Interviewer: The target is Cupin, from Mycoplasmatota, numbered from its first residue: MKFYEIYDYQGIGYQKLFHHQNWRVAILNYIDELDMDKLAYVEAHSLTDEVFVLLEGECHLFFVEVKDGIPGEVACLPMKKNVIYKIPMGIYHTHTLSKDAHLLIIEEENTSYENSPRVYMTEELRQKLIKSLEDSKQ
The binder is a nanobody, numbered the same way, and it starts as: DVQLVESGGGLVQPGGSLRLSCAASESSFSKRVLAWYRQGPGEQRELVAVIDPGGGTDYADSVKGRFTISRDNAKNMVYLLMSNLRPEDTAVYYCNRITRSPWGQGTQVTVSS

In silico complex, binder last:
Amino acid sequence: MKFYEIYDYQGIGYQKLFHHQNWRVAILNYIDELDMDKLAYVEAHSLTDEVFVLLEGECHLFFVEVKDGIPGEVACLPMKKNVIYKIPMGIYHTHTLSKDAHLLIIEEENTSYENSPRVYMTEELRQKLIKSLEDSKQ
Amino acid sequence: DVQLVESGGGLVQPGGSLRLSCAASESSFSKRVLAWYRQGPGEQRELVAVIDPGGGTDYADSVKGRFTISRDNAKNMVYLLMSNLRPEDTAVYYCNRITRSPWGQGTQVTVSS
């Protein structure tokens, strides 16, 4: 009989740890592709809400309104450590991480690129995100 | 630094096929989102295909159904299989991380009768 399982992940980027039935648990650590000047897209998940918990470091969540594939208004939310943030399905988002960031992510096991539409970054959108980050510091 | 070297370009007739290759030298390759881009004469560079670490793919509308991106994480390779080629597919093709500058030399694909 196995009483428990222990999971940890200290590598870069996203790593699924396990799932049970419909929900999966993952860790997201720093990866340079999530630096502000390197963000490549925002994405939404058509079939799942997504739970984020910041365990260590810093993370800024960015939200983008998208209408007919065209990005509009943006917002930035600095995460607080150990607070649960739920991103509803269909909401386009991305994030930037500090080098020591360590995030817990929970979402539907069936989440994939096929049910996660993307809007790829333009310099116009990047500047809106930068502006929203600056505004969030006030 | 990630170094990505494109190869496999050439001259091909319309309707033909060609497979491009991209060799990477970075050990974190399996965690990267990788992409193929192309730049035709006098055009801006455009994103053609994307592949996630887990193998998920996305394509520009102009190539959907004709091109297939794939990866081999054990060999640090990304491929672009191009089928039913058209003259408008003529371009220099570049492999890069989806976020990346600088660009490599690229590989020329010419579709001509």

Designer: Every structure and every shift in binding discussed here is a computer model's prediction; none of it has been observed in an experiment.

Interviewer: The first round makes four changes to the starting design: Lys31His and Arg32Gly in the first binding loop (CDR1), and Val50Lys and Asp52Tyr in the second (CDR2). Could they weaken the interaction with the target?

Designer: Yes, the model expects weaker binding, so the starting design stays the best. There, Lys31 hydrogen-bonds to the target's Tyr9 and Gln15 and rests on its Ile12, while Arg32 forms salt bridges with the target's Asp32 and Glu33. Val50 sits against Tyr120, and Asp52 pairs with Arg118. The variant has no reliable placement, so its new contacts can't be read. One likely factor is charge: Gly32 can't pair with those acids. The four changes aren't separated, though.

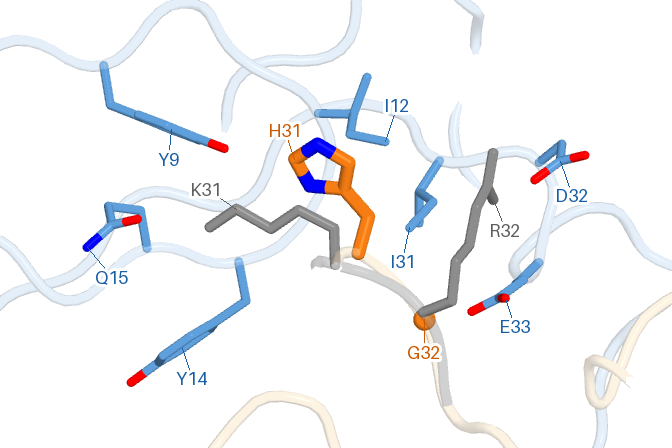
Lys31His and Arg32Gly, laid onto the earlier design's pose, with old side chains gray, new ones orange and target residues, including Ile12, Asp32 and Glu33, blue. Here and below, any dashes link polar atoms that lie close in one sampled model; the description keeps to bonds found in a majority of the models.

Interviewer: The next round pairs Gly56Ala and Asp58Pro in CDR2 with Ile98Leu and Thr99Ala in the third loop (CDR3). What is the expected outcome relative to the best design so far?

Designer: Likely impaired, so nothing is carried forward. Before the change, Asp58 hydrogen-bonds to the target's Tyr120, Ile98 packs against Ala40 and Tyr120, and Thr99 lies on Glu33 and Lys38. Gly56 only grazes Tyr113. The model can't place the variant with confidence. Proline's side chain can't hydrogen-bond as aspartate's does, which may contribute, but the round doesn't single out any change.

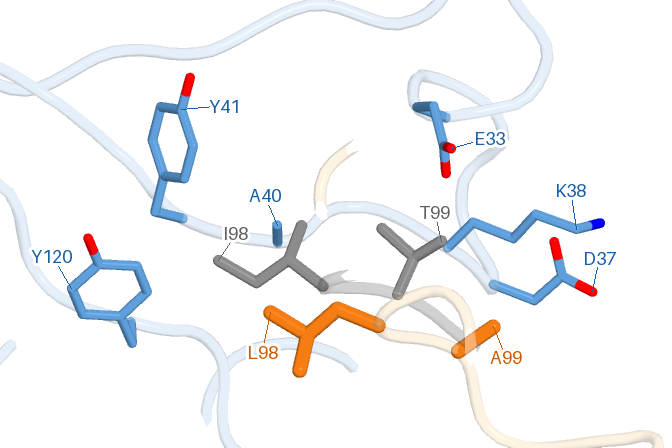
Ile98Leu and Thr99Ala beside the target's Glu33, Lys38, Ala40 and Tyr120.

Interviewer: Now Val33Ile in CDR1, Gly56Gln and Thr57Tyr in CDR2, and Thr99Glu in CDR3. What happens to binding?

Designer: It likely goes down, and the starting design remains the best. Val33, Gly56 and Thr57 make only light contact with the target, at Glu33 and Tyr41 for the first and Tyr113 for the other two. Thr99 has the firmer contact, against Glu33 and Lys38. The variant's pose is again unreliable. A glutamate at 99 could be repelled by the target's Glu33, but that is only a guess with four changes together.

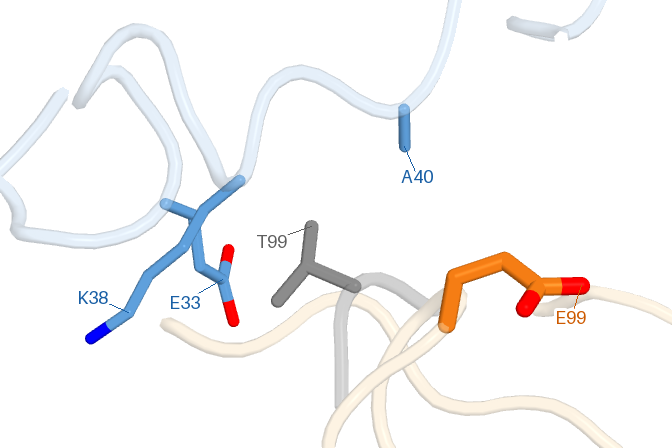
Thr99Glu, laid onto the earlier design's pose, near the target's Glu33, Lys38 and Ala40.

Interviewer: Leu34Met in CDR1 and Gly54Glu in CDR2 come next. Could this pair weaken the interaction?

Designer: Unlikely; the model expects it to strengthen. Both changes are carried forward. Position 34 has no steady contact with the target before or after, and Glu54 gains just a light touch on Tyr14. Elsewhere, Arg32 now also packs on the target's Ile31, while Ile98 lets go of Tyr120. These contacts don't really explain the gain, nor do they show which change matters.

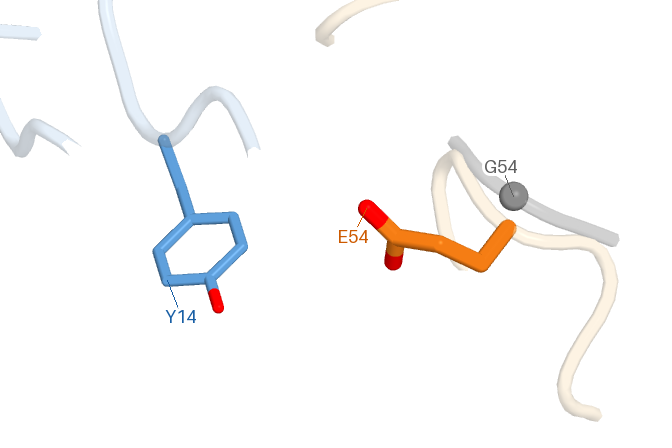
Gly54Glu and the target's Tyr14.

Interviewer: On that new best design, the round is Lys31Asn, Gly56Ala, Asp58Phe and Thr99Arg. What is the expected outcome?

Designer: Likely much impaired, so all four are dropped. Lys31 had been resting on the target's Ile12 and hydrogen-bonding to Gln15 and the backbone of Tyr14. Asp58 was bonded to Tyr120, and Thr99 lay on Glu33 and Lys38. No trustworthy pose replaces them. Phenylalanine has no polar group to keep the Tyr120 hydrogen bond, a plausible part of the loss, though the other changes share the blame.

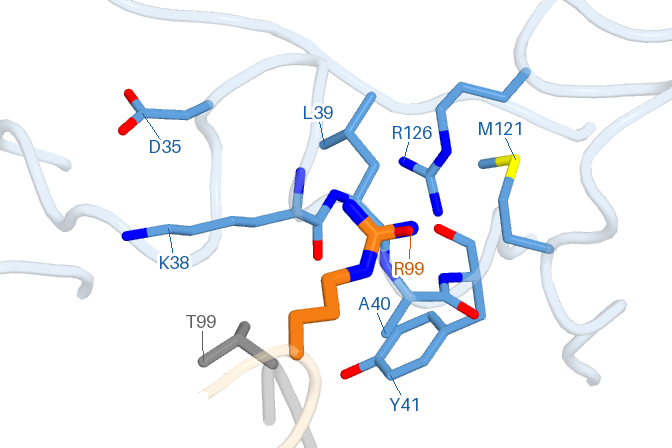
Thr99Arg, laid onto the earlier design's pose, near the target's Lys38, Ala40, Met121 and Arg126.

Interviewer: A single change in CDR3 now: Arg97Lys. What happens to binding?

Designer: It likely stays put, and the change isn't carried forward. Arg97 forms a salt bridge with the target's Asp32, with the like-charged Lys38 nearby. Lys97 only brushes Asp32. Lysine keeps the positive charge, which may be why so little is lost despite the weaker contact.

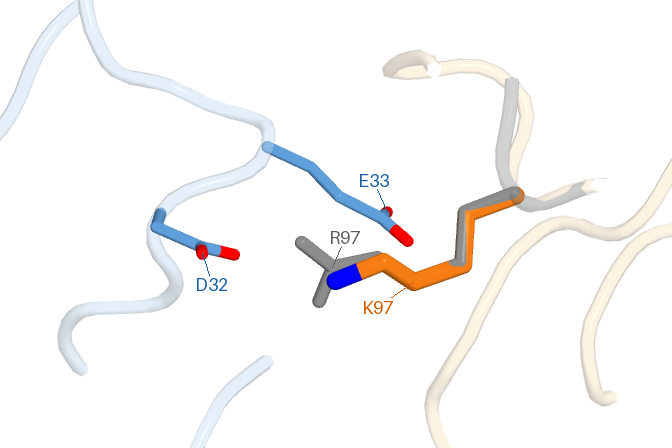
Arg97Lys facing the target's Asp32 and Glu33.

Interviewer: Back to several at once: Lys31Pro and Arg32Lys in CDR1, with Gly55Lys and Gly56Phe in CDR2. Could they weaken the interaction?

Designer: Yes, by a wide margin in the model, so the best design so far is unchanged. Lys31 gives up its contacts with Ile12, Tyr14 and Gln15, and Arg32 its salt bridges with Asp32 and Glu33. The two glycines barely met Tyr113. The new pose is too uncertain to read. Proline lacks lysine's charge and reach, which probably hurts at 31; the other three changes can't be judged separately.

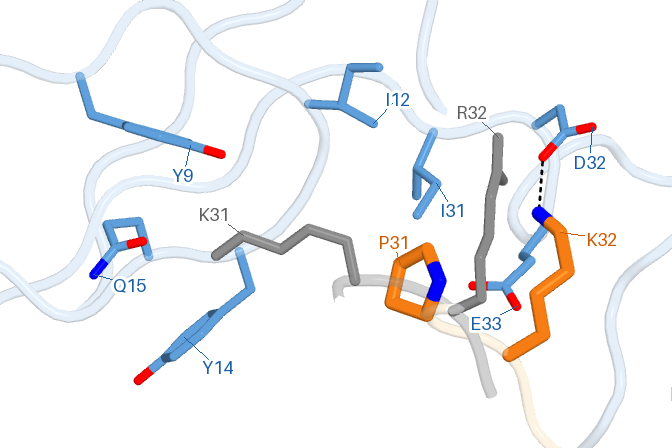
Lys31Pro and Arg32Lys near the target's Ile12, Tyr14, Asp32 and Glu33.

Interviewer: Position 97 again, this time Arg97Ser. What is the expected outcome relative to the best design so far?

Designer: Likely impaired, and arginine stays. Ser97 has no steady contact with the target, so the salt bridge with Asp32 is gone. Val33 picks up packing on Glu33, but Arg32 loses its packing on Ile31. Serine is short and uncharged; together with the lysine result, this suggests that a positive charge is useful here, at least in this pose.

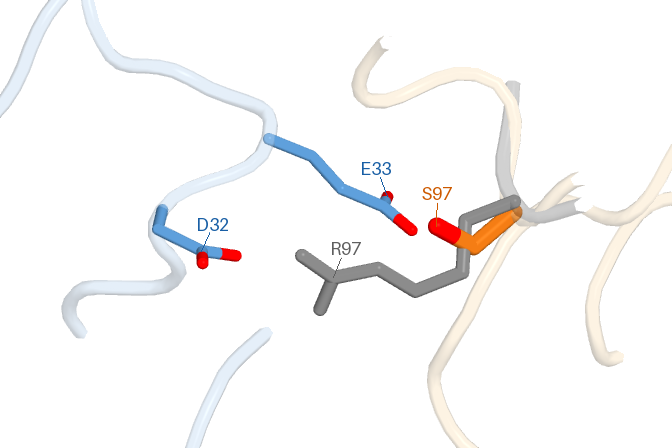
Arg97Ser facing the target's Asp32 and Glu33.

Interviewer: Next, Ser28Asn and Lys31Arg in CDR1, Gly56Ile in CDR2 and Ile98Val in CDR3. What happens to binding?

Designer: It likely goes up, and all four changes are carried forward. Asn28 hydrogen-bonds to the target's Asp32, and Arg31 forms a salt bridge with the same residue while packing on Ile12 and Ile31. Ile56 packs on Tyr113, where glycine hardly reached. Val98 keeps Ala40 and adds Met121. The whole pose shifts, and Arg97 loses its salt bridge with Asp32. Added greasy surface at 56 may help, but the credit can't be divided.

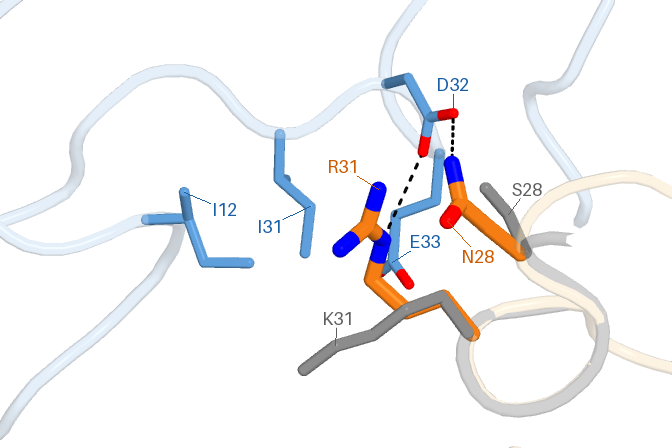
Lys31Arg and Ser28Asn near the target's Ile12, Ile31 and Asp32, with the old binder laid onto the new pose.

Interviewer: From there, Arg31Leu in CDR1 and Arg100Pro in CDR3. Could they weaken the interaction?

Designer: Yes, likely, so both arginines stay. Leu31 only grazes the target's Glu33, giving up the salt bridge with Asp32 and the packing on Ile12 and Ile31. At 100, packing moves from Glu123 to Asp37 and Arg126. Arg32 gains a salt bridge with Glu33, which evidently isn't enough. Leucine has no charge to offer Asp32, a likely part of the loss.

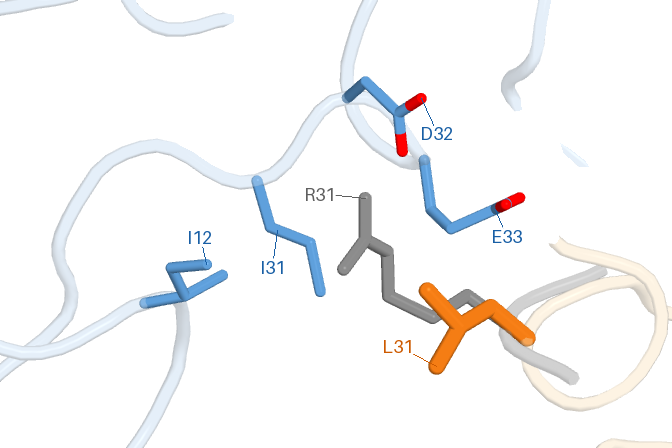
Arg31Leu near the target's Ile12, Ile31, Asp32 and Glu33.

Interviewer: What is the expected outcome of Val33Trp in CDR1 with Thr99Gln in CDR3?

Designer: Likely far worse, and neither is kept. Val33 packs on the target's Ala40, while Thr99 has only faint contact with Asp37, Lys38 and Arg126. The variant can't be placed with confidence. Tryptophan is much bulkier than valine and may not fit the same spot, but glutamine could also be at fault.

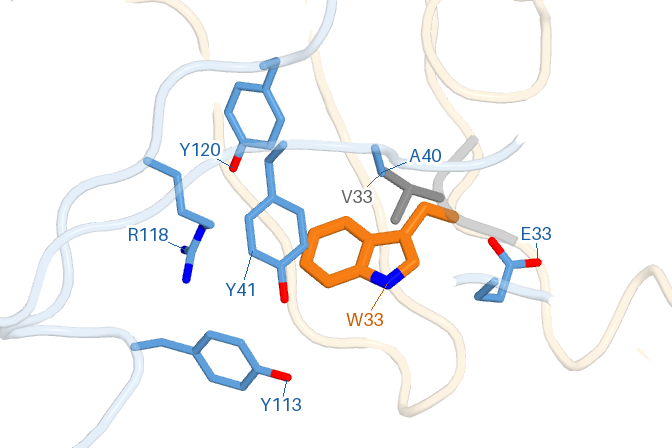
Val33Trp near the target's Ala40, Tyr41 and Tyr120.

Interviewer: Thr99 changes again, to alanine, alongside Ser30Arg in CDR1. What happens to binding?

Designer: It likely goes up, and both changes are carried forward. Ala99 packs on the target's Met121 and Thr122, and its backbone hydrogen-bonds to Arg126. Residue 30 has no steady contact either way. A small, nonpolar side chain seems to suit this spot in the shifted pose, though Ser30Arg may contribute in ways the contacts don't show.

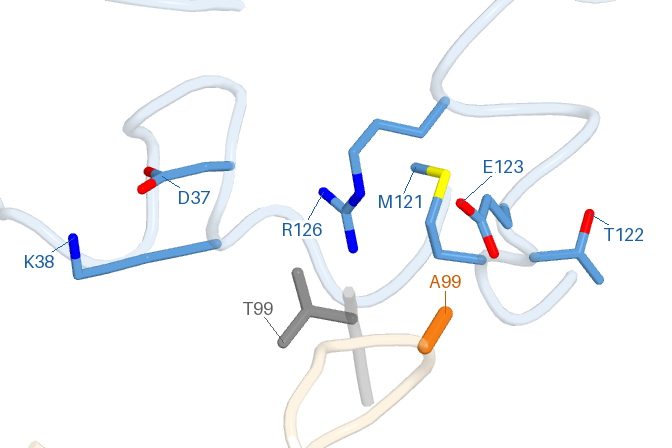
Thr99Ala beside the target's Met121, Thr122 and Arg126.

Interviewer: Now Arg32Asn in CDR1 and Arg100Glu in CDR3. Could they weaken the interaction?

Designer: Yes, and the predicted loss is large, so the best design so far stands. Arg32 holds salt bridges with the target's Asp32 and Glu33; Asn32 holds nothing steadily. Arg100 packs on Lys38 despite their like charges, whereas Glu100 merely skims Asp37, Glu123 and Arg126. Removing the charge at 32 is a likely cause, but the two changes aren't tested apart.

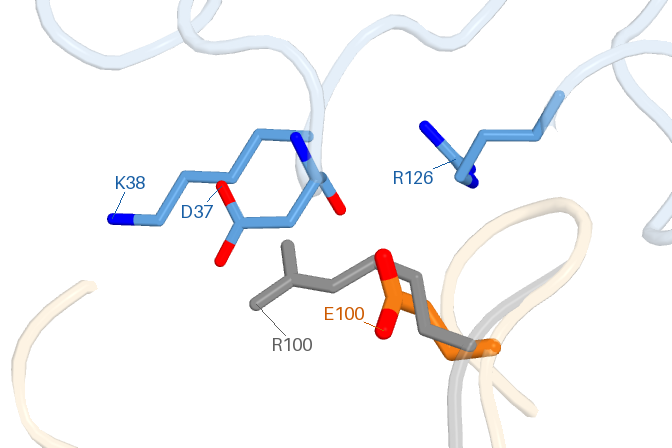
Arg100Glu near the target's Asp37, Lys38 and Arg126.

Interviewer: Four together: Arg31Tyr, Val33Ala, Asp58Pro and Val98Phe. What is the expected outcome?

Designer: Likely far worse, so none is kept. The earlier contacts are Arg31 with the target's Asp32 and Glu33, Val33 on Ala40, Asp58 with Tyr120, and Val98 on Ala40 and Met121. The model finds no dependable pose to replace them. Tyrosine can't supply arginine's positive charge, one probable weakness among several possible ones.

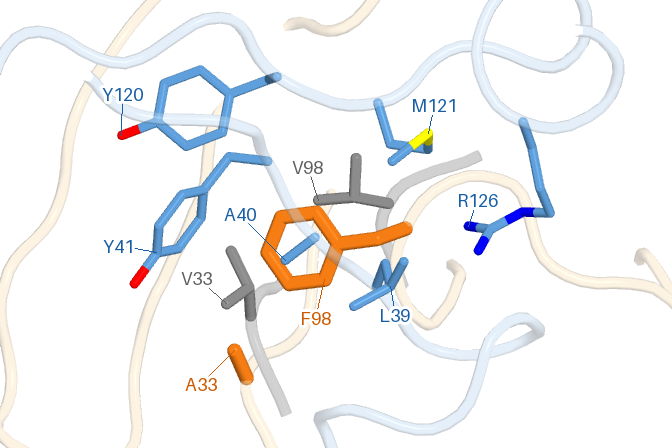
Val98Phe and Val33Ala near the target's Ala40, Tyr120 and Met121.

Interviewer: One change in CDR2: Ile56Tyr. What happens to binding?

Designer: It likely goes up, and Tyr56 is carried forward. Isoleucine packs on the target's Tyr113; tyrosine keeps that contact and adds Arg118. Its larger, aromatic side chain probably covers more of this patch, and since nothing else changes, the predicted gain belongs to this position.

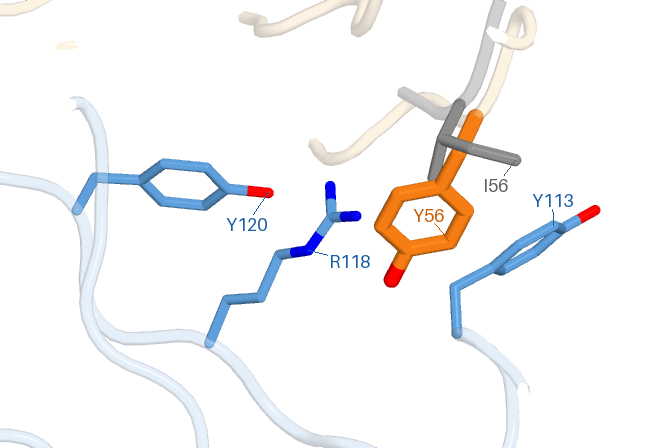
Ile56Tyr against the target's Tyr113, Arg118 and Tyr120.

Interviewer: And Arg31Asn, also alone. Could it weaken the interaction?

Designer: Yes, likely, so Arg31 stays. In the best design so far, Arg31 packs on the target's Ile31. Asn31 loses that and only lightly touches Glu33. Asparagine is shorter and uncharged, which probably leaves it too little to hold on with.

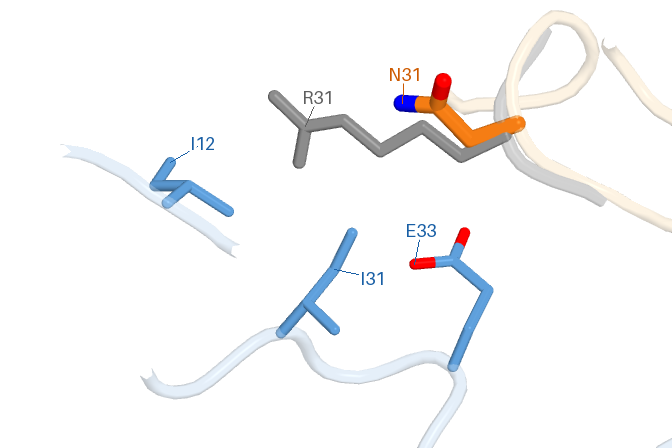
Arg31Asn near the target's Ile12, Ile31 and Glu33.

Interviewer: Which design finishes as the best overall?

Designer: The one with Tyr56, predicted to bind far better than the start. It carries Ser28Asn, Ser30Arg, Lys31Arg, Leu34Met, Gly54Glu, Gly56Tyr, Ile98Val and Thr99Ala: DVQLVESGGGLVQPGGSLRLSCAASESNFRRRVMAWYRQGPGEQRELVAVIDPEGYTDYADSVKGRFTISRDNAKNMVYLLMSNLRPEDTAVYYCNRVARSPWGQGTQVTVSS

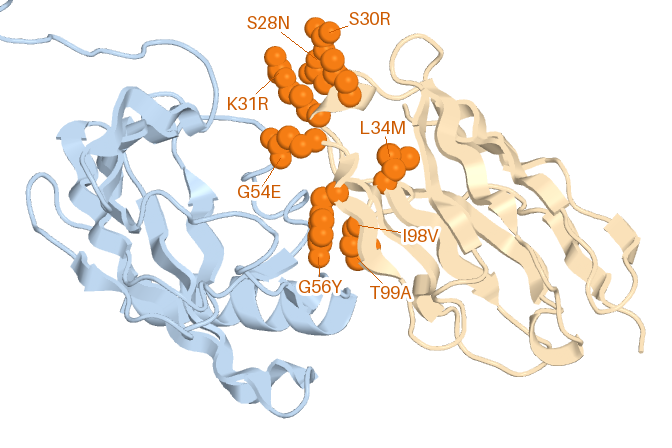
The whole final complex, with the target pale blue, the binder pale orange and the side chains that differ from the start as orange spheres.

Interviewer: So what does this target want from a binder?

Designer: The predictions favor positive charge in CDR1 facing the target's acidic Asp32 and Glu33. Arg32 carries those salt bridges, and every round that replaces it loses. Arg31 is favored too: asparagine alone is worse there, and no other replacement does well in company.

In CDR2, the predictions favor a large aromatic at 56, over Tyr113 and Arg118. Asp58 should keep its hydrogen bond to Tyr120, since proline and phenylalanine both appear only in losing rounds. Val50 on Tyr120 and Asp52 with Arg118 look worth keeping, though they are tested only together.

Around Ala40 and Met121, modest nonpolar side chains look best: Val33, Val98 and Ala99. Bulky or charged replacements there fall in losing rounds, always with other changes. Alanine at 99 also loses once, in the earlier pose and among other changes, so its benefit may depend on the surroundings. At 97, avoid serine; lysine does about as well as arginine, though both were tried before the pose shifted.